# Changing a nanobody's interface with a STAS domain-containing protein

The target is a STAS domain-containing protein, possibly just one domain of it: MDQEGQDPTFTATGAVDGDRVVVTVTGEVDMSTAGALFETATPERITGATIDLRAVTFFDSAAIHTLIRLAERYPETLEVIPSERVRRVLDISGLGGQPWLRSH

The starting binder is a nanobody: QVKLQESGGGLVQPGGSLRLSCASSVPLLNFVSMGWYRQAPGKQRELVAGIFISGKTNYADSVKGRFTISRDDAKNTVFLQMNSLTTEDTAVYYCNAVRVRRSEPYDYWGQGTQVTVSS

A model of the two together, with the target as the first chain:
């Protein structure tokens, strides 16, 4: 059983504000859920995105790849709000100094 | 069941070149970083070169300008091109890769390949 309280319910909810989307993410972002995050963050006629990861419980390499794809899609208009845990994972991945990463 | 296998080591004269390869049993996109470490007899394992998922690279000062790390995602392989070798480069070279799973980093290591620079 690999569901010992570490099989969180994933959600990604987009809210459009003008030409930006704010995506609030909960649960685990992994290979099975990262595609939904990307699609939620890339609706039509959007030129920037804020990805709120403060309620993410687990974050893996697929999630990190998805953030890199989003940074390519929004090269100067992406903002990512990490939790302390997500920030630490991004630091390990060499992404702690990226301009799209909020410092808190 | 991630497996890393190094190859390309051997005996070379000072000033020579070698190219090390590290083949991964899984796509390289599984890793947030990959790199090469080396360990000479009686010494601690030290970082030689690394490449992050972002494409950023870093190198030990002792190899800067002589060694180049690169990756080929289609071949699931990371390379270390070693030029202008000296006897101080003699060591076992290990491939390392880091995967993040459920917010935890996991290191994977190859078995190592011997590089001997002998005058």
């Amino acid at each position: 059983m690999d569901q010992e309280g570490q099989d969180p319910t994933f959600t990604a909810t987009g809210a459009v504000d003008g030409d930006r989307v704010v995506v609030t993410v909960t649960g685990e972002v992994d290979m099975s859920t990262a595609g939904a995050l990307f699609e939620t963050a890339t609706p039509e006629r959007i030129t920037g995105a804020t990805i709120d990861l403060r309620a993410v419980t687990f974050f893996d390499s697929a999630a990190i790849h998805t953030l890199i794809r989003l940074a390519e899609r929004y090269p100067e208009t992406l903002e990512v709000i990490p939790s302390e845990r997500v920030r630490r994972v991004l630091d390990i991945s060499g992404l702690g100094g990226q301009p799209w990463l909020r410092s808190h | 069941q991630v497996k890393l296998q190094e190859s390309g080591g051997g005996l070379v004269q000072p000033g020579g070149s070698l190219r090390l390869s590290c083949a991964s049993s899984v796509p390289l996109l599984n890793f947030v970083s990959m790199g090469w470490y080396r360990q000479a007899p009686g010494k601690q394992r030290e970082l030689v070169a690394g490449i992050f998922i972002s494409g950023k690279t870093n190198y030990a000062d002792s190899v800067k300008g002589r060694f180049t790390i690169s990756r080929d995602d289609a071949k699931n392989t990371v390379f270390l091109q070693m030029n202008s070798l000296t006897t101080e480069d003699t060591a076992v070279y290990y491939c390392n890769a880091v995967r993040v799973r459920r917010s935890e980093p996991y290191d994977y290591w190859g078995q190592g390949t011997q590089v001997t620079v002998s005058s």

Numbering is sequential along each chain and follows no antibody scheme. All structures and outcomes here come from computation rather than measurement.

The site combines hydrophobic helix residues of the target (Ile64, Ile68, Val89, Ile92) with exposed backbone at Phe59 and Ser61 and the acidic Glu28. The binder meets it with its three variable loops: CDR1 near target Ser61 and His65, CDR2 between Ile68 and Gly94, and CDR3 along Phe58 to Ser61.

Each design changes the template, meaning the best binder so far, and is compared with it.

## p.Leu29Tyr, p.Phe52Tyr, p.Val100Thr, p.Pro105Ile

Once these changes are introduced, the nanobody becomes a weaker predicted binder. Both tyrosines add contacts, but Thr100 rests against target Ile92, giving up valine's packing with Asp60 and Val89 and its backbone hydrogen bonds to Ser61. Binder Asn30 also loses its bond to target Ser61. The added contacts apparently cannot replace this anchoring, and the starting design remains the template.

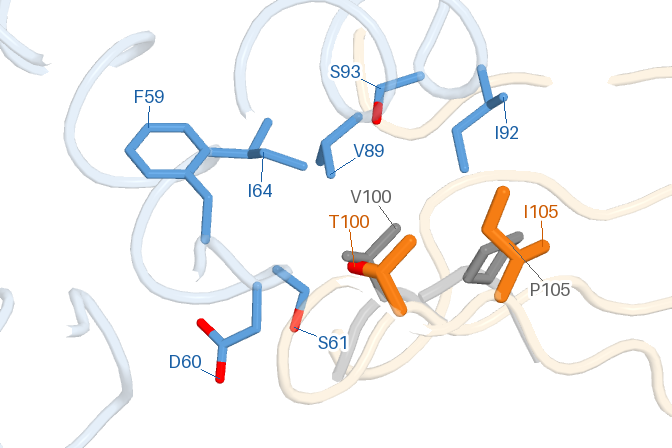
The changes p.Val100Thr and p.Pro105Ile near target Ser61, Val89 and Ile92, with old side chains gray, new ones orange and target residues blue. Throughout, dashed lines are the polar contacts of just the one model drawn; the text goes by what most predictions agree on, which may be fewer bonds.

## p.Val32Gln, p.Ile53Ser, p.Lys56Thr, p.Arg99Ile

This set in the binder greatly weakens predicted binding, leaving no reliable pose. In the template, Val32 touches target Ser61 and Ser93, while Ile53 lies against Ile64, His65 and Ile68. A small, polar serine would probably cover that helix poorly, though no change is tested alone.

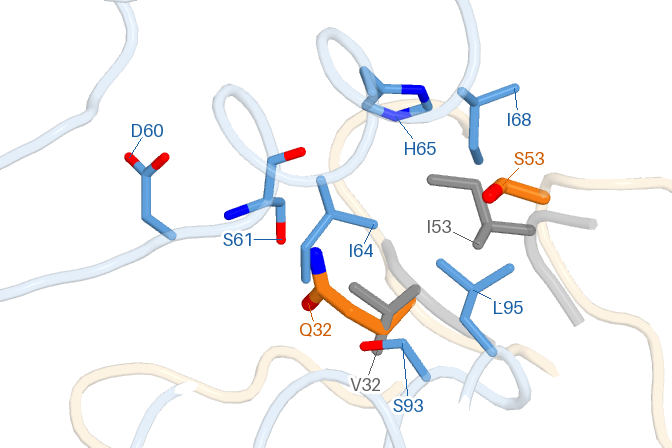
The changes p.Val32Gln and p.Ile53Ser, laid onto the template's pose, near target Ser61, Ile64 and Ile68.

## p.Lys56Leu, p.Val100Ile, p.Arg101Ser, p.Arg102Pro

Here is the call for this design: predicted binding is sharply down. The binder cannot be placed with confidence. Its Arg102 normally lies against target Phe58 and forms a salt bridge with Glu28. Proline removes the charge and restricts the backbone, making it a plausible suspect.

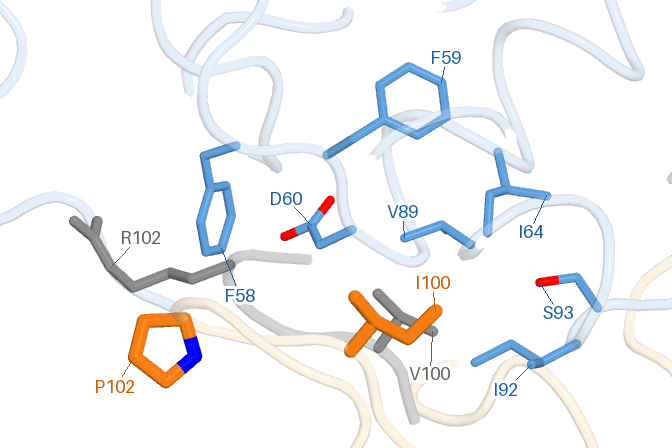
The changes p.Val100Ile and p.Arg102Pro near target Phe58, Asp60 and Val89.

## p.Arg99Thr, p.Val100Lys, p.Arg102Asn, p.Ser103Leu

With these changes, the nanobody becomes a much weaker predicted binder, of uncertain orientation. Lys100 would bring charge to where valine meets target Val89. Asn102 cannot form a salt bridge, and Leu103 lacks the hydroxyl that bonds to the target's Phe59 backbone. Any of these could unseat CDR3.

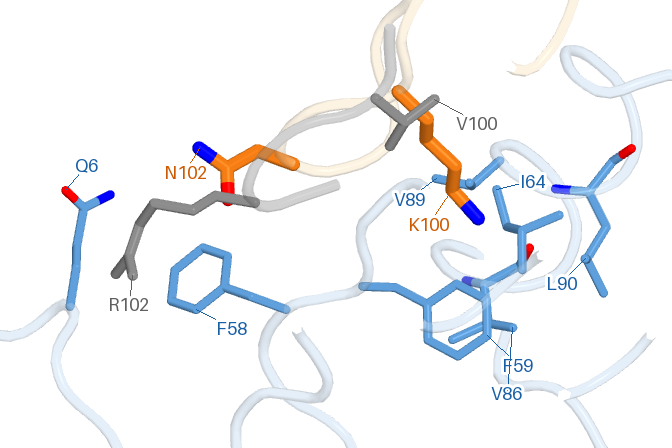
The changes p.Val100Lys and p.Arg102Asn, laid onto the template's pose, near target Phe58, Ile64 and Val89.

## p.Phe52Ile, p.Arg101Glu, p.Ser103Glu

This combination severely weakens modelled binding, and no trustworthy complex emerges. The binder loses the ring covering target Ser93 and Gly94, along with the serine that bonds to Phe59. The new glutamates may also be repelled by target Asp60.

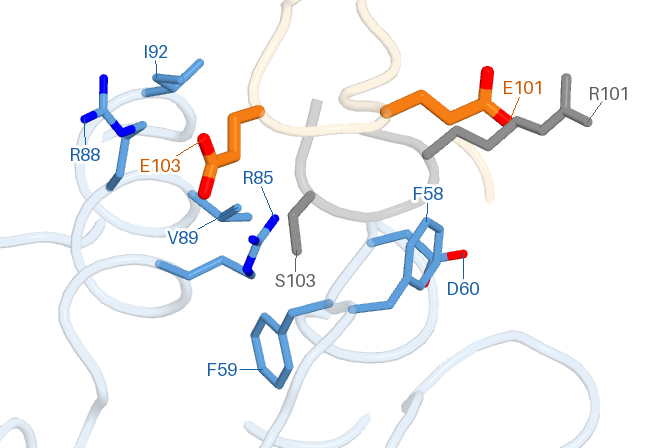
The changes p.Ser103Glu and p.Arg101Glu near target Phe59, Asp60 and Arg85.

## p.Asn30Thr, p.Phe52Leu

The call for this pair: predicted binding is far down, with no dependable pose. Binder Asn30 makes a backbone hydrogen bond to target Ser61, which threonine could in principle keep. Leu52 stays hydrophobic but lacks phenylalanine's flat face, which may matter over target Gly94, where the absence of a side chain exposes the backbone.

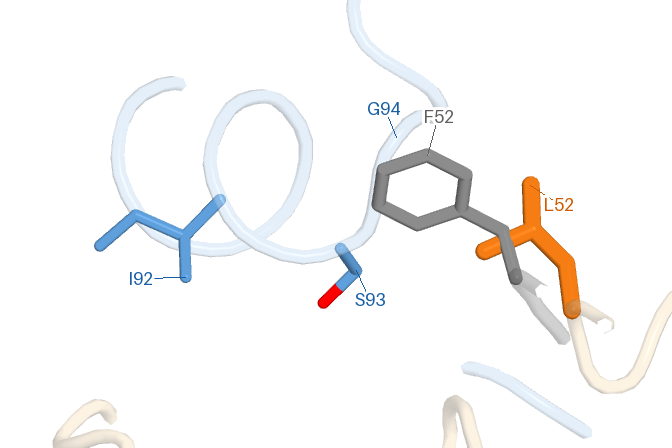
The change p.Phe52Leu near target Ile92, Ser93 and Gly94.

## p.Arg99Asn, p.Ser103Gly, p.Pro105Ala

Once these changes are made, the nanobody is expected to bind far more weakly, and its placement is unresolved. In the template, Ser103 bonds to target Phe59 and touches Arg85, while Pro105 rests on Ile92. Glycine and alanine offer less surface and more backbone freedom, probably making CDR3 costlier to hold in shape.

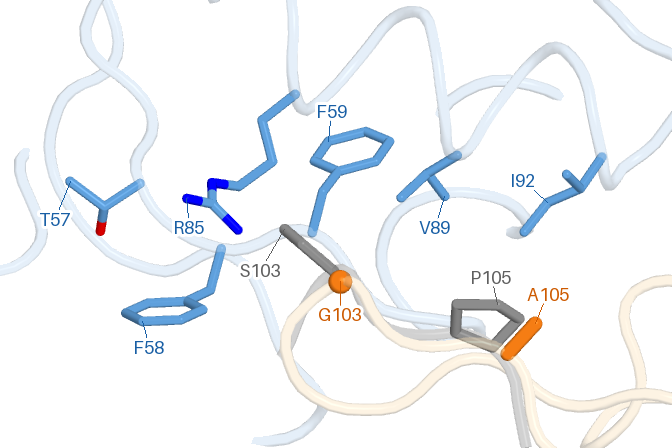
The changes p.Ser103Gly and p.Pro105Ala near target Phe59, Arg85 and Ile92.

## p.Arg99Gln, p.Val100Ile

This pair in the binder strengthens predicted binding. Gln99, like the arginine before it, only grazes target Ser61. Ile100 retains valine's backbone bonds to Ser61 and its packing with Asp60 and Val89, and now also reaches target Ile64. The extra carbon plausibly fills spare hydrophobic space, although Gln99 may contribute. Both changes enter the template.

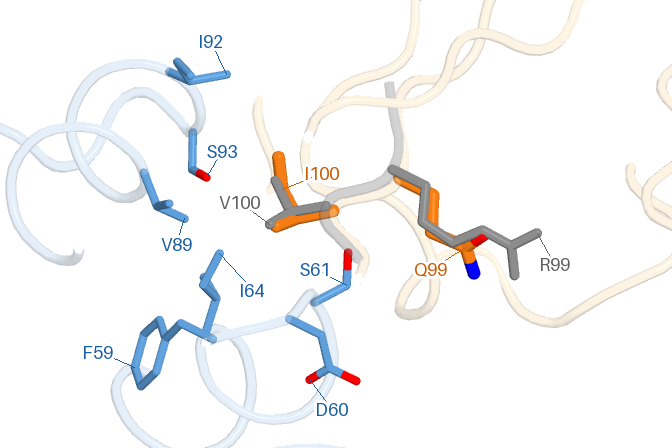
The changes p.Val100Ile and p.Arg99Gln near target Ser61, Ile64 and Val89.

## p.Val32Arg, p.Gln99Asn, p.Ile100Asn

Here the call is that predicted binding is steeply down, without a credible pose. Binder Val32 and Ile100 both touch target Ile64 in the template. Burying arginine and asparagine there would likely strip water from polar groups without supplying enough partners in return.

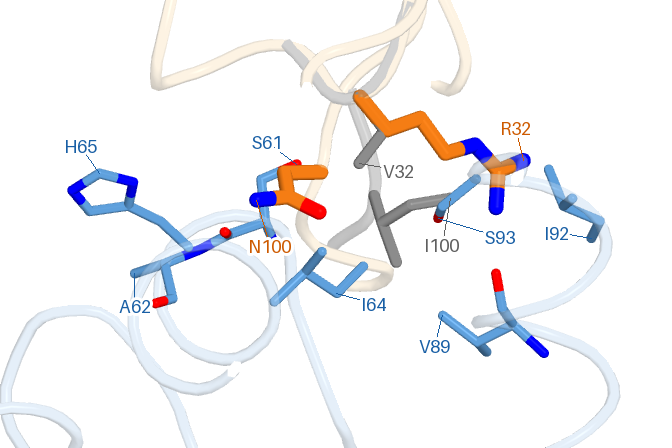
The changes p.Ile100Asn and p.Val32Arg, laid onto the template's pose, near target Ile64, Val89 and Ser93.

## p.Val32Gln, p.Arg102Asn

With this pair, the nanobody becomes a much weaker predicted binder that cannot be reliably positioned. Gln32 is longer and more polar than the valine fitted against target Ile64 and Ser93. Asn102 lacks the reach and charge that suit target Glu28. Either mismatch could be responsible.

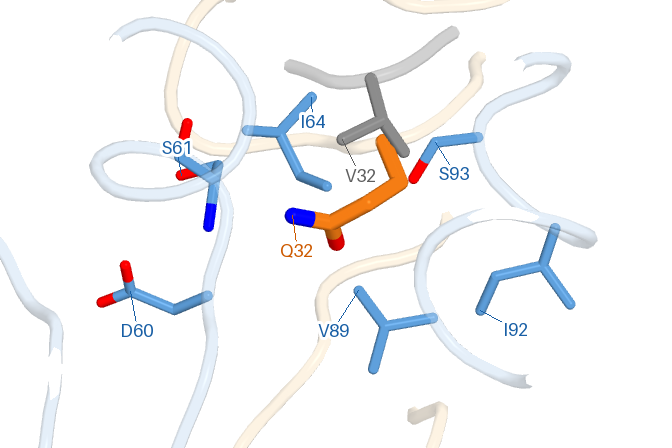
The change p.Val32Gln near target Ser61, Ile64 and Ser93.

## p.Ile100Leu, p.Arg102Ser

These changes greatly weaken modelled binding and leave the new contacts uncertain. Ser102 cannot reproduce arginine's salt bridge to target Glu28 and offers little surface to Phe58. Leu100 matches isoleucine in size but branches farther from the backbone, so it may fit differently between target Ile64 and Val89.

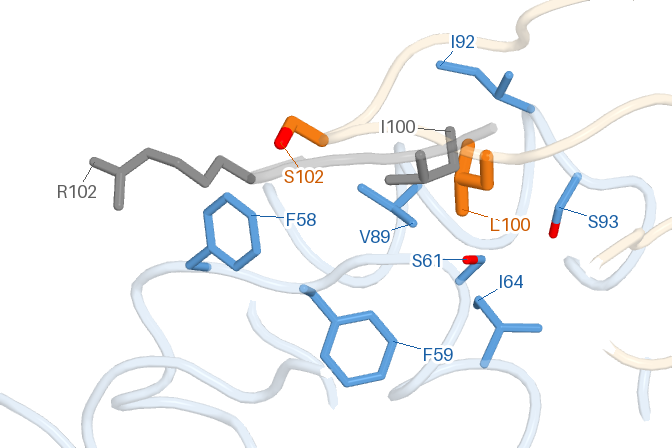
The changes p.Ile100Leu and p.Arg102Ser near target Phe58, Ile64 and Val89.

## p.Leu29Phe, p.Phe52Leu, p.Ile53Leu, p.Arg101Tyr

The call for this set: predicted binding is far down, with no convincing arrangement. In the template, Leu29 meets target His65, Ile53 meets Ile68, and Arg101 only brushes the surface. Losing the Phe52 ring over target Ser93 and Gly94 is again a candidate cause, though the other changes cloud the comparison.

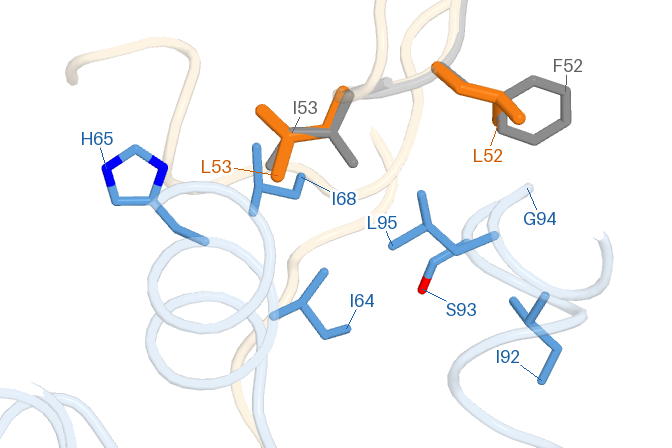
The changes p.Phe52Leu and p.Ile53Leu, laid onto the template's pose, near target Ile68, Ser93 and Gly94.

## p.Asn30Leu, p.Phe31Leu, p.Ser54Asn

Once these changes are introduced, the nanobody becomes a tighter predicted binder. Leu30 keeps the backbone bond to target Ser61 and adds hydrophobic contact with target Met31. Asn54 settles against target Leu95, which serine only skimmed, while binder Leu31 hardly engages. The wider coverage seems to outweigh the lost packing between binder Arg102 and target Glu28. All three changes are carried forward.

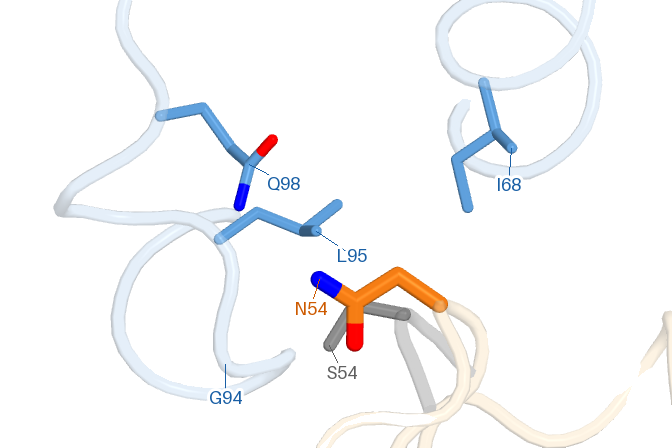
The change p.Ser54Asn near target Ile68, Gly94, Leu95 and Gln98.

## p.Leu29Phe, p.Lys56Arg, p.Asn58Glu, p.Val98Leu

This set in the binder strengthens predicted binding. Arg56 hydrogen-bonds to the backbone of target Gly94, which lysine scarcely reached, and Leu98 meets target Ile92, where the shorter valine made no steady contact. Phe29 keeps the contact with target His65, and binder position 58 stays off the interface. The new contacts offer a likely explanation, though neither is isolated. All four changes join the template.

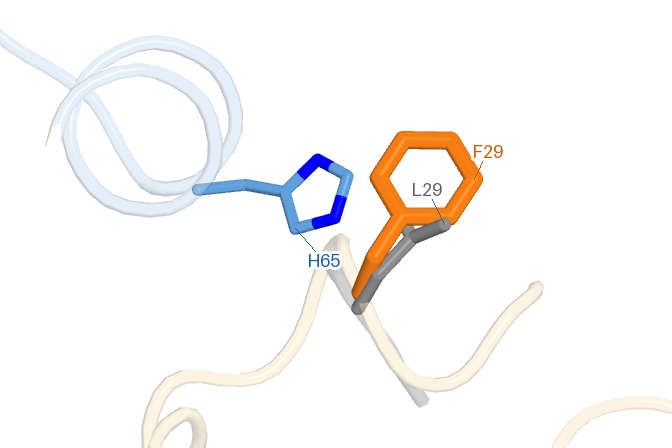
The change p.Leu29Phe beside target His65.

## p.Ile53Leu, p.Asn54Lys, p.Ile100Tyr, p.Arg102Tyr

Here is the call: predicted binding is sharply down, and the pose is unreliable. Tyr100 is probably too bulky for isoleucine's place between target Ile64 and Val89, and Tyr102 forfeits the salt bridge. Lys54 would also put charge where asparagine touches target Ile68 and Leu95.

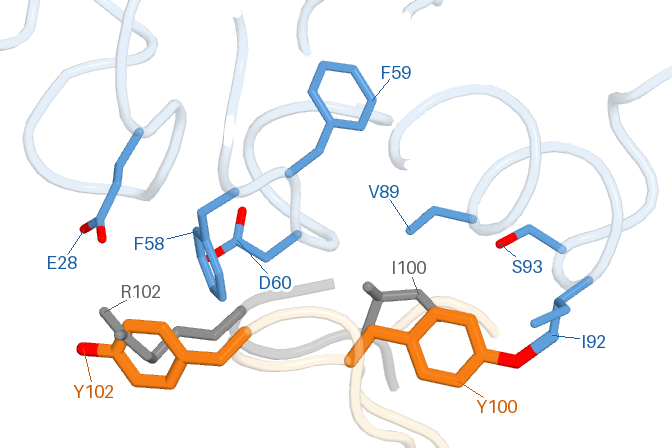
The changes p.Ile100Tyr and p.Arg102Tyr near target Glu28, Phe58 and Val89.

## p.Phe29Trp, p.Leu30Glu, p.Ile100Leu, p.Ser103Gly

With these changes, the nanobody becomes a far weaker predicted binder. Trp29 extends its contacts from target His65 to Met31 and Ala62. However, Glu30 and Leu100 lose their predecessors' packing and backbone bonds to target Ser61, and Gly103 no longer bonds to Phe59. Extra contact at the edge apparently cannot rescue a loosened CDR3.

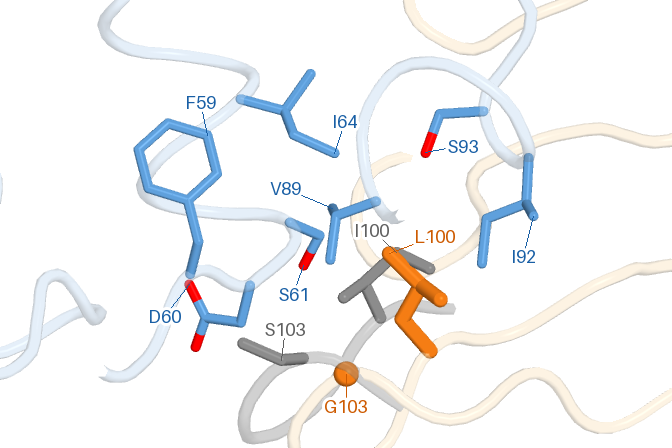
The changes p.Ile100Leu and p.Ser103Gly near target Phe59, Ser61 and Val89.

## p.Val32Asn, p.Phe52Ala

This pair greatly weakens modelled binding. Asn32 gains hydrogen bonds to target Ser61 and Ser93 but loses valine's contact with Ile64, and Ala52 no longer reaches Ser93 or Gly94. The pose shifts, with binder Leu98 and Pro105 leaving target Ile92 and Leu30 losing its bond to Ser61. New hydrogen bonds seem a poor trade for the lost fit.

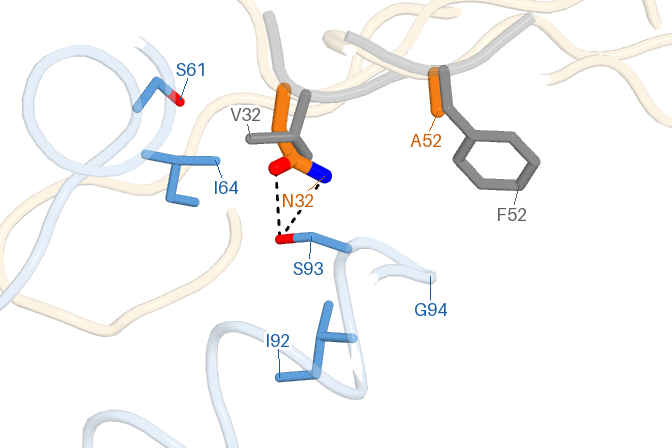
The changes p.Val32Asn and p.Phe52Ala near target Ser61, Ser93 and Gly94.

## p.Phe29Tyr, p.Phe52Gly, p.Ile100Leu, p.Arg102Trp

The call for this design: predicted binding is far down, with no dependable placement. Gly52 removes the ring over target Gly94, Leu100 alters the shape facing Ile64, and Trp102 has no charge to offer Glu28. These probably matter more than the hydroxyl that Tyr29 adds near target His65.

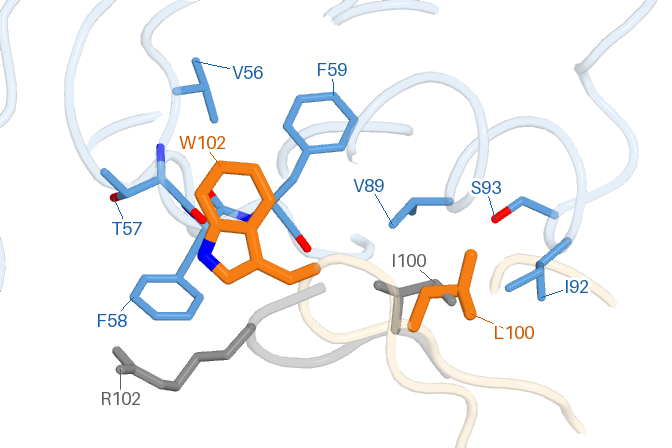
The changes p.Arg102Trp and p.Ile100Leu, laid onto the template's pose, near target Phe58, Phe59 and Val89.

## The resulting design

The best design overall is: QVKLQESGGGLVQPGGSLRLSCASSVPLFLLVSMGWYRQAPGKQRELVAGIFINGRTEYADSVKGRFTISRDDAKNTVFLQMNSLTTEDTAVYYCNALQIRRSEPYDYWGQGTQVTVSS

It carries p.Leu29Phe, p.Asn30Leu, p.Phe31Leu, p.Ser54Asn, p.Lys56Arg, p.Asn58Glu, p.Val98Leu, p.Arg99Gln and p.Val100Ile. It is predicted to bind far better than the start, through a confidently modelled interface. Both p.Val100Ile and p.Leu29Phe also occur in rejected designs, so a poor combination does not rule out each of its members.

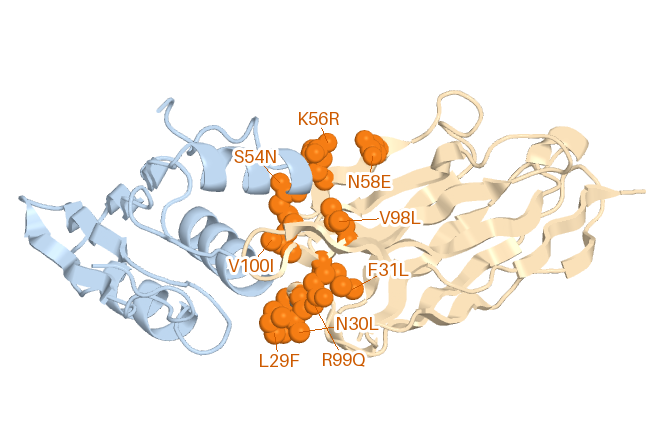
The whole final complex, with the target pale blue, the binder pale orange and side chains that differ from the start as orange spheres.

## What this target wants from a binder

The predictions favor a CDR3 anchored backbone to backbone, with binder Ile100 bonded to target Ser61 and binder Ser103 to target Phe59. Position 100 appears to suit a hydrophobic, beta-branched side chain, 102 an arginine for target Glu28 and Phe58, and 103 a serine with its hydroxyl. Alongside these, the favored designs keep compact Val32, the Phe52 ring over target Ser93 and Gly94, Ile53 against the helix, and Pro105 on target Ile92.

Predicted gains accompany modest extensions around this core: leucines at binder positions 30 and 98 for target Met31 and Ile92, Asn54 for target Leu95, and Arg56 for the target's Gly94 backbone.

The predictions disfavor designs with polar residues at binder position 32, nonaromatic ones at 52, leucine, tyrosine or polar residues at 100, or replacements for Arg102 or Ser103. Because every design combines changes, these preferences remain inferences.